Interviewer: This site, on the toxin of a bacterial toxin-antitoxin system, mixes hydrophobic side chains with charged ones and open backbone. How does a nanobody cover the greasy parts while satisfying their polar neighbours?

The target is: MKYVDWDETKNKLLKRDRDVCFEDVMIAIDEGGALDLIPHPNQKKYPQQQIIVVNINGYAYLVPFVENNEAMFFKTIIPSRKATKKYLIQKS

The starting nanobody is: QLQLVESGGGLVQAGGSLRLSCTASGSTGLAGWFRQGPGKEREFVAYIFAGAGNGYYADSVKGRFTISRDNAKNTLYLQMNSLKSEDTAVYYCAALNASYPRKLVWGKGTRVTVSS

Computed backbone of the complex, before any changes:
Amino acid sequence: MKYVDWDETKNKLLKRDRDVCFEDVMIAIDEGGALDLIPHPNQKKYPQQQIIVVNINGYAYLVPFVENNEAMFFKTIIPSRKATKKYLIQKS
Amino acid sequence: QLQLVESGGGLVQAGGSLRLSCTASGSTGLAGWFRQGPGKEREFVAYIFAGAGNGYYADSVKGRFTISRDNAKNTLYLQMNSLKSEDTAVYYCAALNASYPRKLVWGKGTRVTVSS
């Protein structure tokens, strides 16, 4: 893995439809906003996918990604009420 | 510029343990370990995000290696247990660079030799 990358068409759609983009994820990761790393719940359909739980402006997002020898590819950015409640409201 | 310095490499007998450290000159979001064995390409070992409690591992090291970090010291660790001769490699620390967020920054490496 040498790069982090993503589909720019998908990035534009996320910004338009969800007001969030992959650059926001990178900023959140750099600022310590990565809250957890979990395996994708559907490993049969998405083998070797992992999910980063990230805090962006007080809300938690799920960022599925895949990786190989050259790159880590972010797939999408999913807002999650469950993750927001678990990681940002219900502190242990 | 972000700088990474590895330490803790050395000679160890098979079945033994070794702990690698990587000190960063600043905070990092994503950090990890890679290795390059003799005559082989550099391969992924493990990575971990700041704030996350767990890491992600290559299949060849699962259950034997544990990645962790101390964010207050800007330090990344790799605990290597049950070492095998196949683990002989130069181990590299890598992290995301805030100035170039898509490209990893690399340390100079630390040598690990596992003898029979």
């Amino acid at each position: 893995m040498k790069y982090v990358d993503w589909d720019e068409t998908k990035n534009k759609l996320l910004k338009r439809d969800r007001d969030v983009c992959f650059e926001d994820v990178m900023i959140a990761i750099d600022e310590g906003g990565a809250l957890d790393l979990i395996p994708h719940p559907n490993q049969k359909k998405y083998p070797q996918q992992q999910i980063i739980v990230v805090n962006i402006n007080g809300y938690a997002y799920l960022v599925p990604f895949v990786e190989n020898n050259e790159a880590m590819f972010f797939k999408t950015i999913i807002p999650s009420r469950k993750a927001t409640k678990k990681y940002l409201i219900q502190k242990s | 510029q972000l700088q990474l310095v590895e330490s803790g490499g050395g000679l160890v007998q098979a079945g033994g343990s070794l702990r690698l450290s990587c000190t960063a000159s600043g905070s990092t979001g994503l950090a990890g370990w890679f290795r390059q064995g003799p005559g082989k390409e550099r391969e992924f070992v493990a990575y971990i995000f700041a704030g996350a409690g767990n890491g992600y591992y290559a299949d060849s090291v699962k259950g034997r290696f544990t990645i962790s970090r101390d964010n207050a010291k800007n330090t990344l660790y790799l605990q290597m247990n049950s070492l095998k001769s196949e683990d002989t490699a130069v181990y590299y620390c890598a992290a995301l660079n805030a100035s170039y967020p898509r490209k990893l920054v690399w340390g100079k490496g630390t040598r690990v030799t596992v003898s029979s």

Designer: The structures and outcomes here are all computed predictions, with no experimental check. Numbering runs sequentially along each chain, not by an antibody scheme.

Interviewer: Would you expect A98H/K103E to bind less well than the starting design?

Designer: No, far better binding is predicted, and it becomes the working design. Binder A98 hardly reaches target D30, whereas histidine rests against it and forms a hydrogen bond. Binder K103 only grazes target K2 and Y3, while glutamate settles against target M1. Binder L104 loses its backbone bond to target K2. This comparison cannot divide the credit between the mutations.

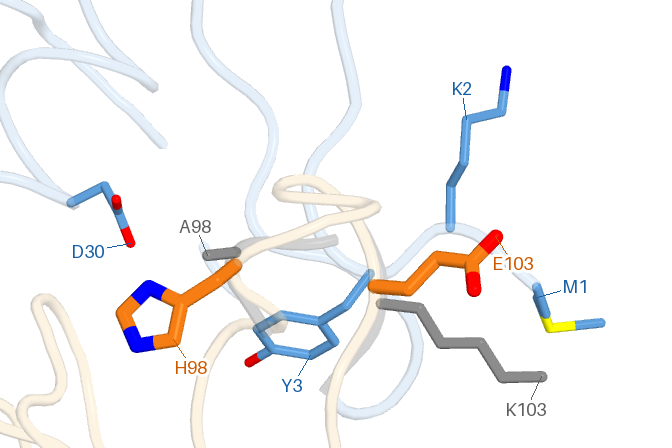
A98H/K103E is shown with target M1, K2, Y3 and D30, with old side chains gray, new ones orange and target residues blue. The close-ups each come from a single predicted structure, whose polar contacts are dashed; the text goes by what most predictions agree on, which may be fewer bonds.

Interviewer: Should L30D be considered a downgrade from the working design?

Designer: Yes, a large predicted downgrade. Binder L30 lies against target M72, and with aspartate the nanobody cannot be placed reliably. A charge probably makes a poor substitute in that hydrophobic contact.

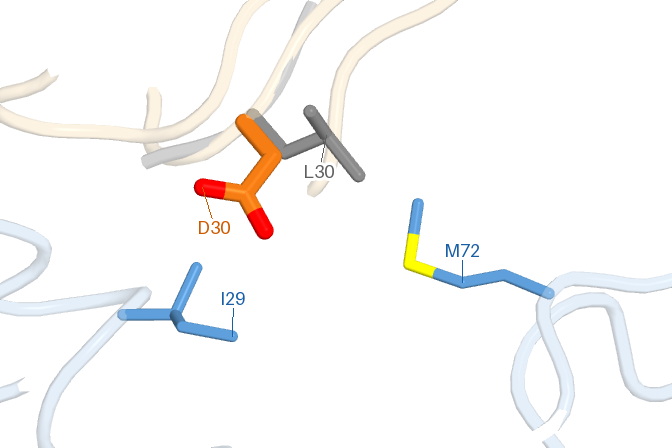
L30D is laid onto the earlier design's pose, beside target I29 and M72.

Interviewer: Is F49M/R102W predicted to be a tighter or a looser binder?

Designer: Far looser, by prediction. Binder F49 covers target I29, A34, I52 and M72. Binder R102 bonds to the backbone of target Y3 and V4 and forms salt bridges with target D5 and E8. The candidate has no dependable bound structure, and losing either the ring or the charge could be responsible.

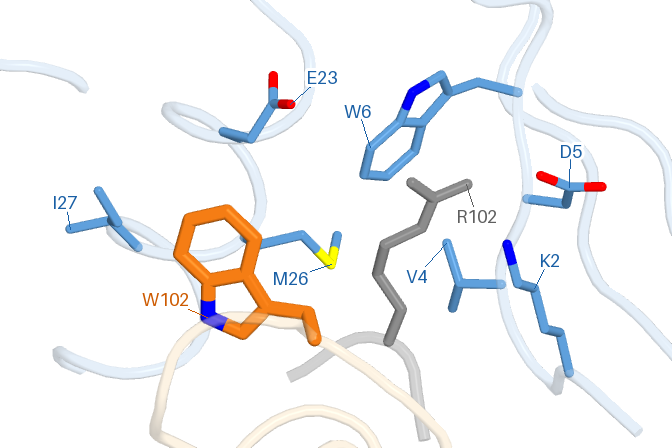
R102W is shown with target K2, V4, D5, W6, E23, M26 and I27.

Interviewer: Is A31S/E103K expected to bind less well?

Designer: Yes, much weaker binding is predicted. Neither alanine nor serine at binder position 31 keeps a steady contact. Lysine at 103 gives up target M1 and only brushes target K2 and Y3, making it the likelier cause, though the pair does not isolate it.

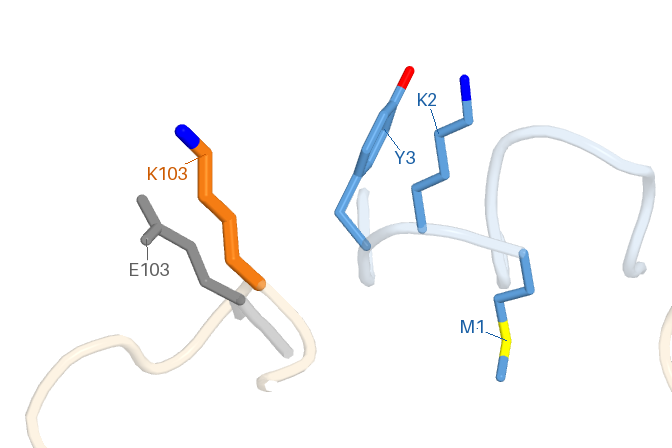
E103K is shown with target M1, K2 and Y3.

Interviewer: Does G55Y count as a downgrade?

Designer: Yes, it is predicted to be worse. Tyrosine, like glycine, scarcely meets target L37, so the ring adds little. Binder Y47 trades target F65 for target Y3, but the contacts give no clear explanation.

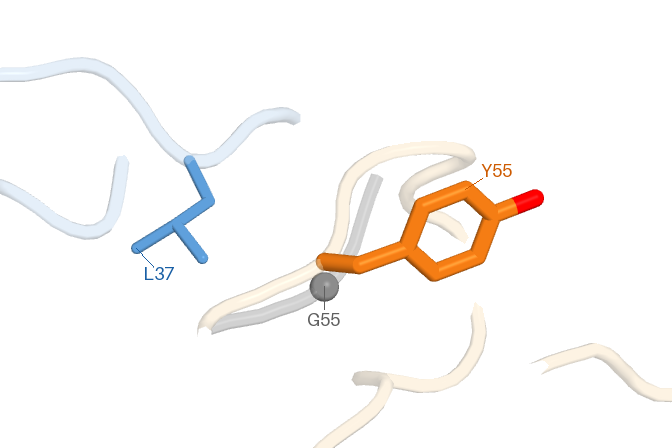
G55Y is shown beside target L37.

Interviewer: Is H98L modelled as tighter or looser than the working design?

Designer: Much looser in the model. Leucine still touches target D30 but cannot make histidine's side-chain hydrogen bond. That may matter in this setting, although binder F34 also loses target Y3, and binder F44 loses target E67 and N69, so the cause may not be local.

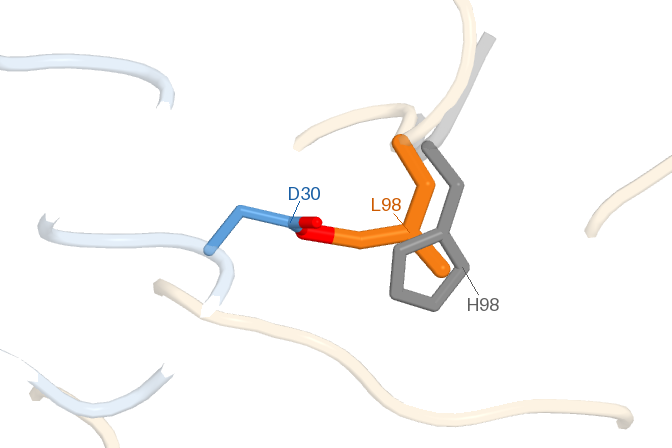
H98L is shown beside target D30.

Interviewer: Would you expect A52V to bind less well?

Designer: No, better binding is expected, and the mutation is carried forward. Binder A52 makes a backbone hydrogen bond with target A34 and touches target D36. Valine loses that bond but lies along target A34, L35, D36 and L37. Its branched side chain plausibly repays the loss by covering more of this stretch.

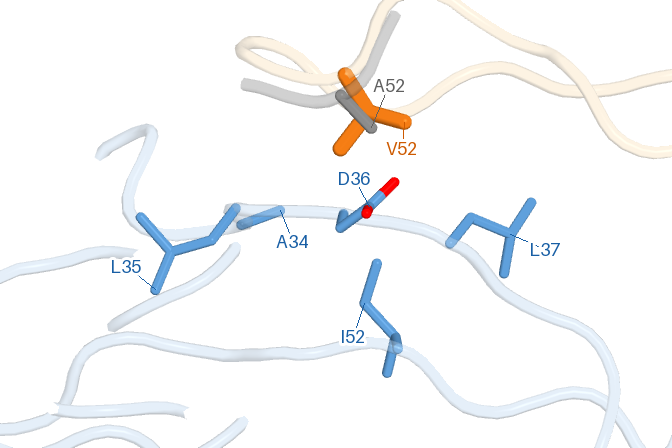
A52V is shown with target A34, L35, D36, L37 and I52.

Interviewer: Should we call L96S/E103D a downgrade?

Designer: Yes, a steep one by prediction. Binder L96 leans on target M26 and D30. Serine instead hydrogen-bonds to that aspartate, while binder H98 loses its own bond to it. At binder 103, the shorter aspartate barely reaches target M1 and K2, which glutamate contacts. Either shortening could be costly.

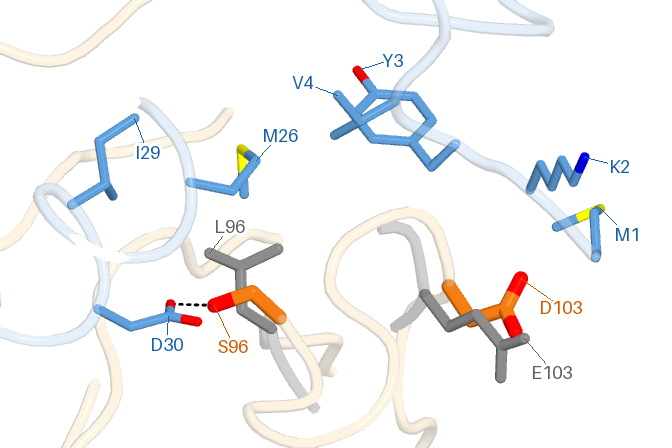
L96S/E103D is shown with target M1, K2, Y3, V4, M26, I29 and D30.

Interviewer: Is E103K alone predicted to be tighter or looser?

Designer: Far looser, as modelled, which isolates the value of glutamate. Close contact with target M1 and K2 fades to a light touch on K2 and Y3. Binder L104 regains its backbone bond to target K2 without rescuing the candidate. I infer that position 103 needs both negative charge near the target's lysine and enough reach.

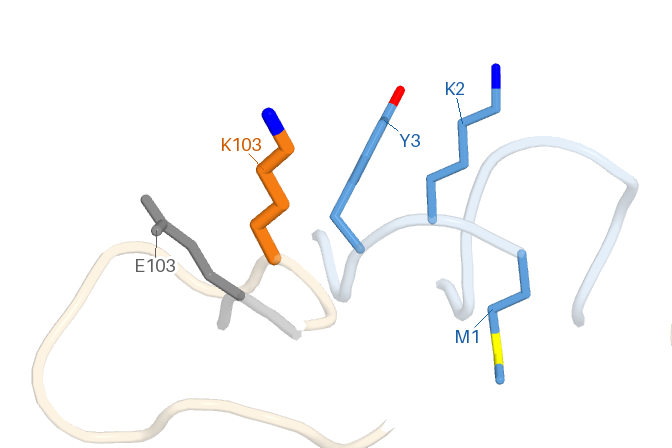
E103K is shown beside target M1, K2 and Y3.

Interviewer: Is weaker binding expected from N54F/P101Y?

Designer: Yes, far weaker binding is predicted. Binder N54 hydrogen-bonds to the backbone of target L37, which a phenylalanine side chain cannot do. Binder P101 touches target M26, while tyrosine finds no lasting partner. Both rings replace a contact with less, so neither takes the blame alone.

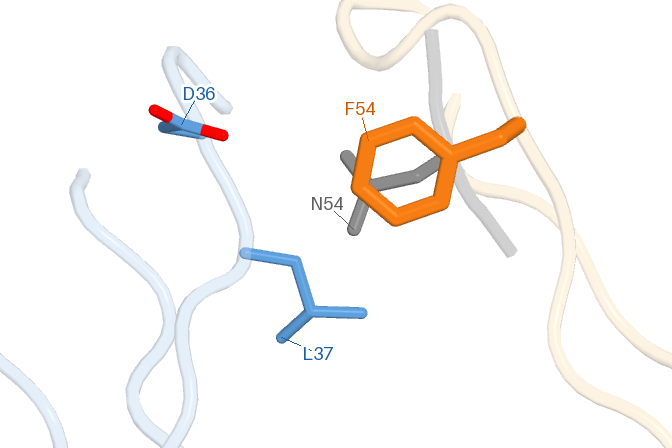
N54F is shown with target D36 and L37.

Interviewer: Is F49L/R102K a step down?

Designer: Yes, a large computed step down. Of binder F49's contacts with target I29, A34, L37, I52 and M72, leucine keeps only A34. Lysine at 102 preserves the salt bridges to target D5 and E8 but loses some of arginine's bonding to the target backbone. The uncovered hydrophobic patch is a plausible cause, though both mutations may contribute.

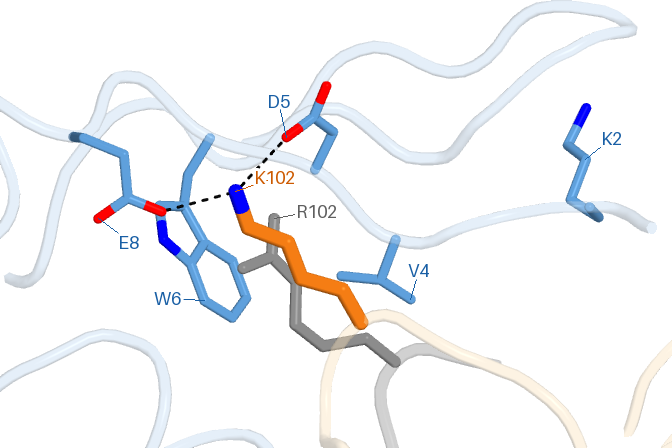
R102K is shown with target K2, V4, D5, W6 and E8.

Interviewer: Is G29D expected to make a tighter or a looser binder?

Designer: A much looser one is predicted. Glycine only skims target I29 and D30, whereas aspartate presses against both. That puts its negative charge beside target D30, and repulsion probably outweighs the added contact.

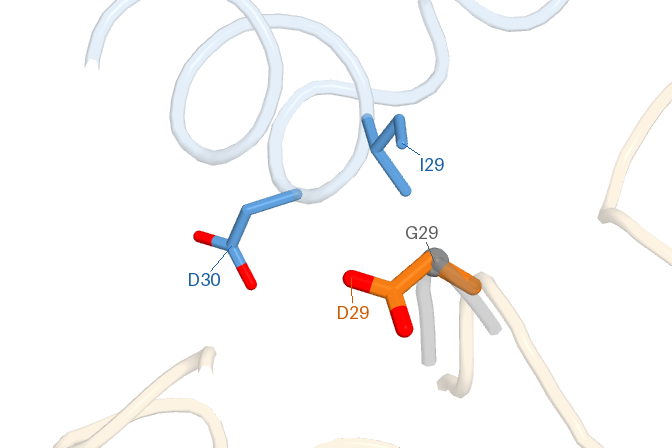
G29D is shown with target I29 and D30.

Interviewer: Would you expect H98K to bind less well?

Designer: No, comparable binding is expected, and the working design keeps histidine. Lysine replaces the hydrogen bond to target D30 with a salt bridge. Meanwhile binder L96 loses target M26 and D30, which may offset any benefit from pairing the charges.

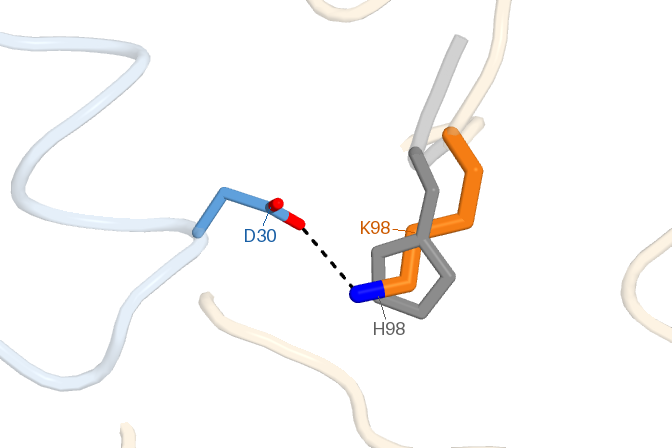
H98K is shown beside target D30.

Interviewer: Should Y47F/A50R be considered a downgrade?

Designer: No, it is a predicted upgrade, and both mutations join the working design. Phenylalanine keeps tyrosine's contacts with target F65, E67 and M72, losing the hydrogen bond to E67. Binder A50 hardly meets target G32 and A34, whereas arginine lies against G32 and bonds to the backbone of target D30. That longer reach may explain the gain, but neither mutation is tested alone.

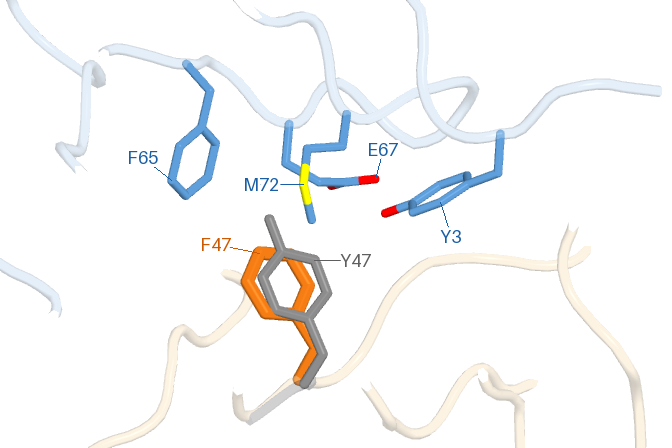
Y47F is shown with target Y3, F65, E67 and M72.

Interviewer: Is G55M/P101I modelled as tighter or looser?

Designer: Far looser in the prediction. Methionine, like glycine, only grazes target L37, and isoleucine loses proline's now faint contact with target M26. Elsewhere, binder V52 loses target D36 and binder H98 loses its bond to target D30. Glycine and proline may help shape their loops, but that is inference.

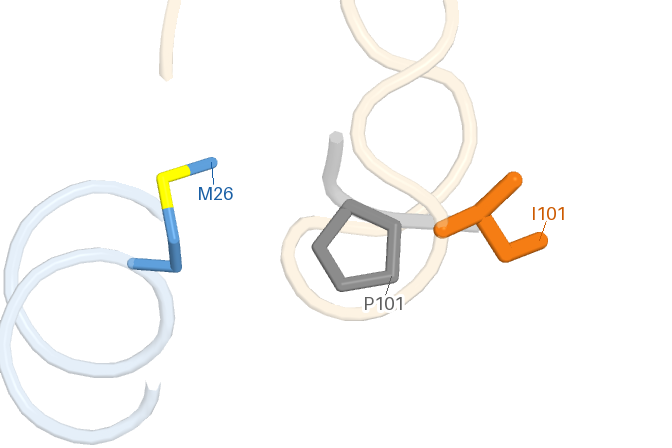
P101I is shown beside target M26.

Interviewer: Is G53D/H98L expected to bind less well?

Designer: No, about the same binding is predicted, so the working design stays. Binder position 53 has no steady contact before or after. Leucine at 98 touches target I27 and D30, and a backbone hydrogen bond to D30 stands in for histidine's bond. The earlier H98L candidate lacks that link, which may explain the difference, although the surrounding sequence differs too.

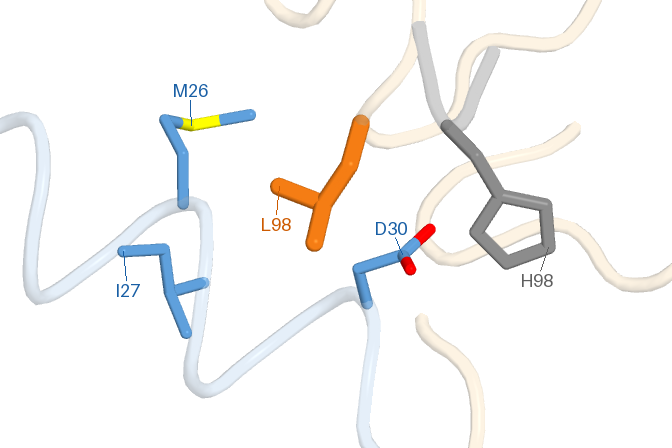
H98L is shown with target M26, I27 and D30.

Interviewer: Which design comes out best overall?

Designer: The one carrying Y47F/A50R/A52V/A98H/K103E. It is predicted to bind far better than the start, with a confidently modelled interface.

Its sequence is: QLQLVESGGGLVQAGGSLRLSCTASGSTGLAGWFRQGPGKEREFVAFIFRGVGNGYYADSVKGRFTISRDNAKNTLYLQMNSLKSEDTAVYYCAALNHSYPRELVWGKGTRVTVSS

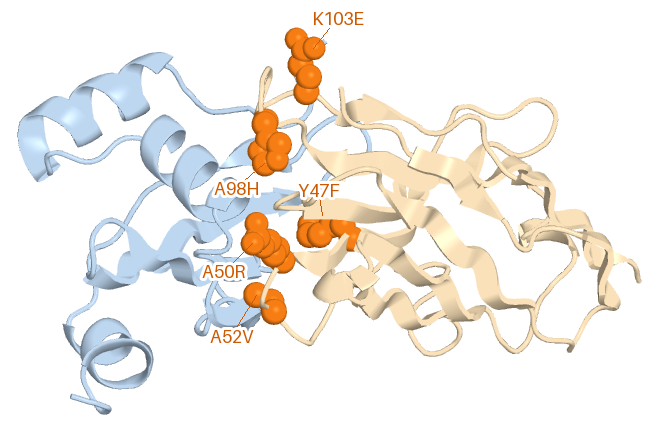
The whole final complex is shown with the target pale blue, the binder pale orange and side chains that differ from the start as orange spheres.

Interviewer: What does this target want from a binder?

Designer: The predictions favor hydrophobic cover around target M72, supplied by binder L30 and the rings of F47 and F49, with binder V52 along target A34 to D36. Around that patch, they favor polar side chains that reach the target backbone, as binder N54 and R50 do.

At the target's N-terminal segment, they favor binder R102, which combines backbone bonds with salt bridges to target D5 and E8, and glutamate at binder 103. Target D30 appears to want a polar link from binder 98, whether through histidine, lysine or a backbone bond.

They disfavor aspartate at binder 29 or 30, lysine at 103 and bulk at 55. Less certainly, since these mutations come in pairs, they also disfavor trimming binder F49, L96 or E103, or replacing binder N54, P101 or R102.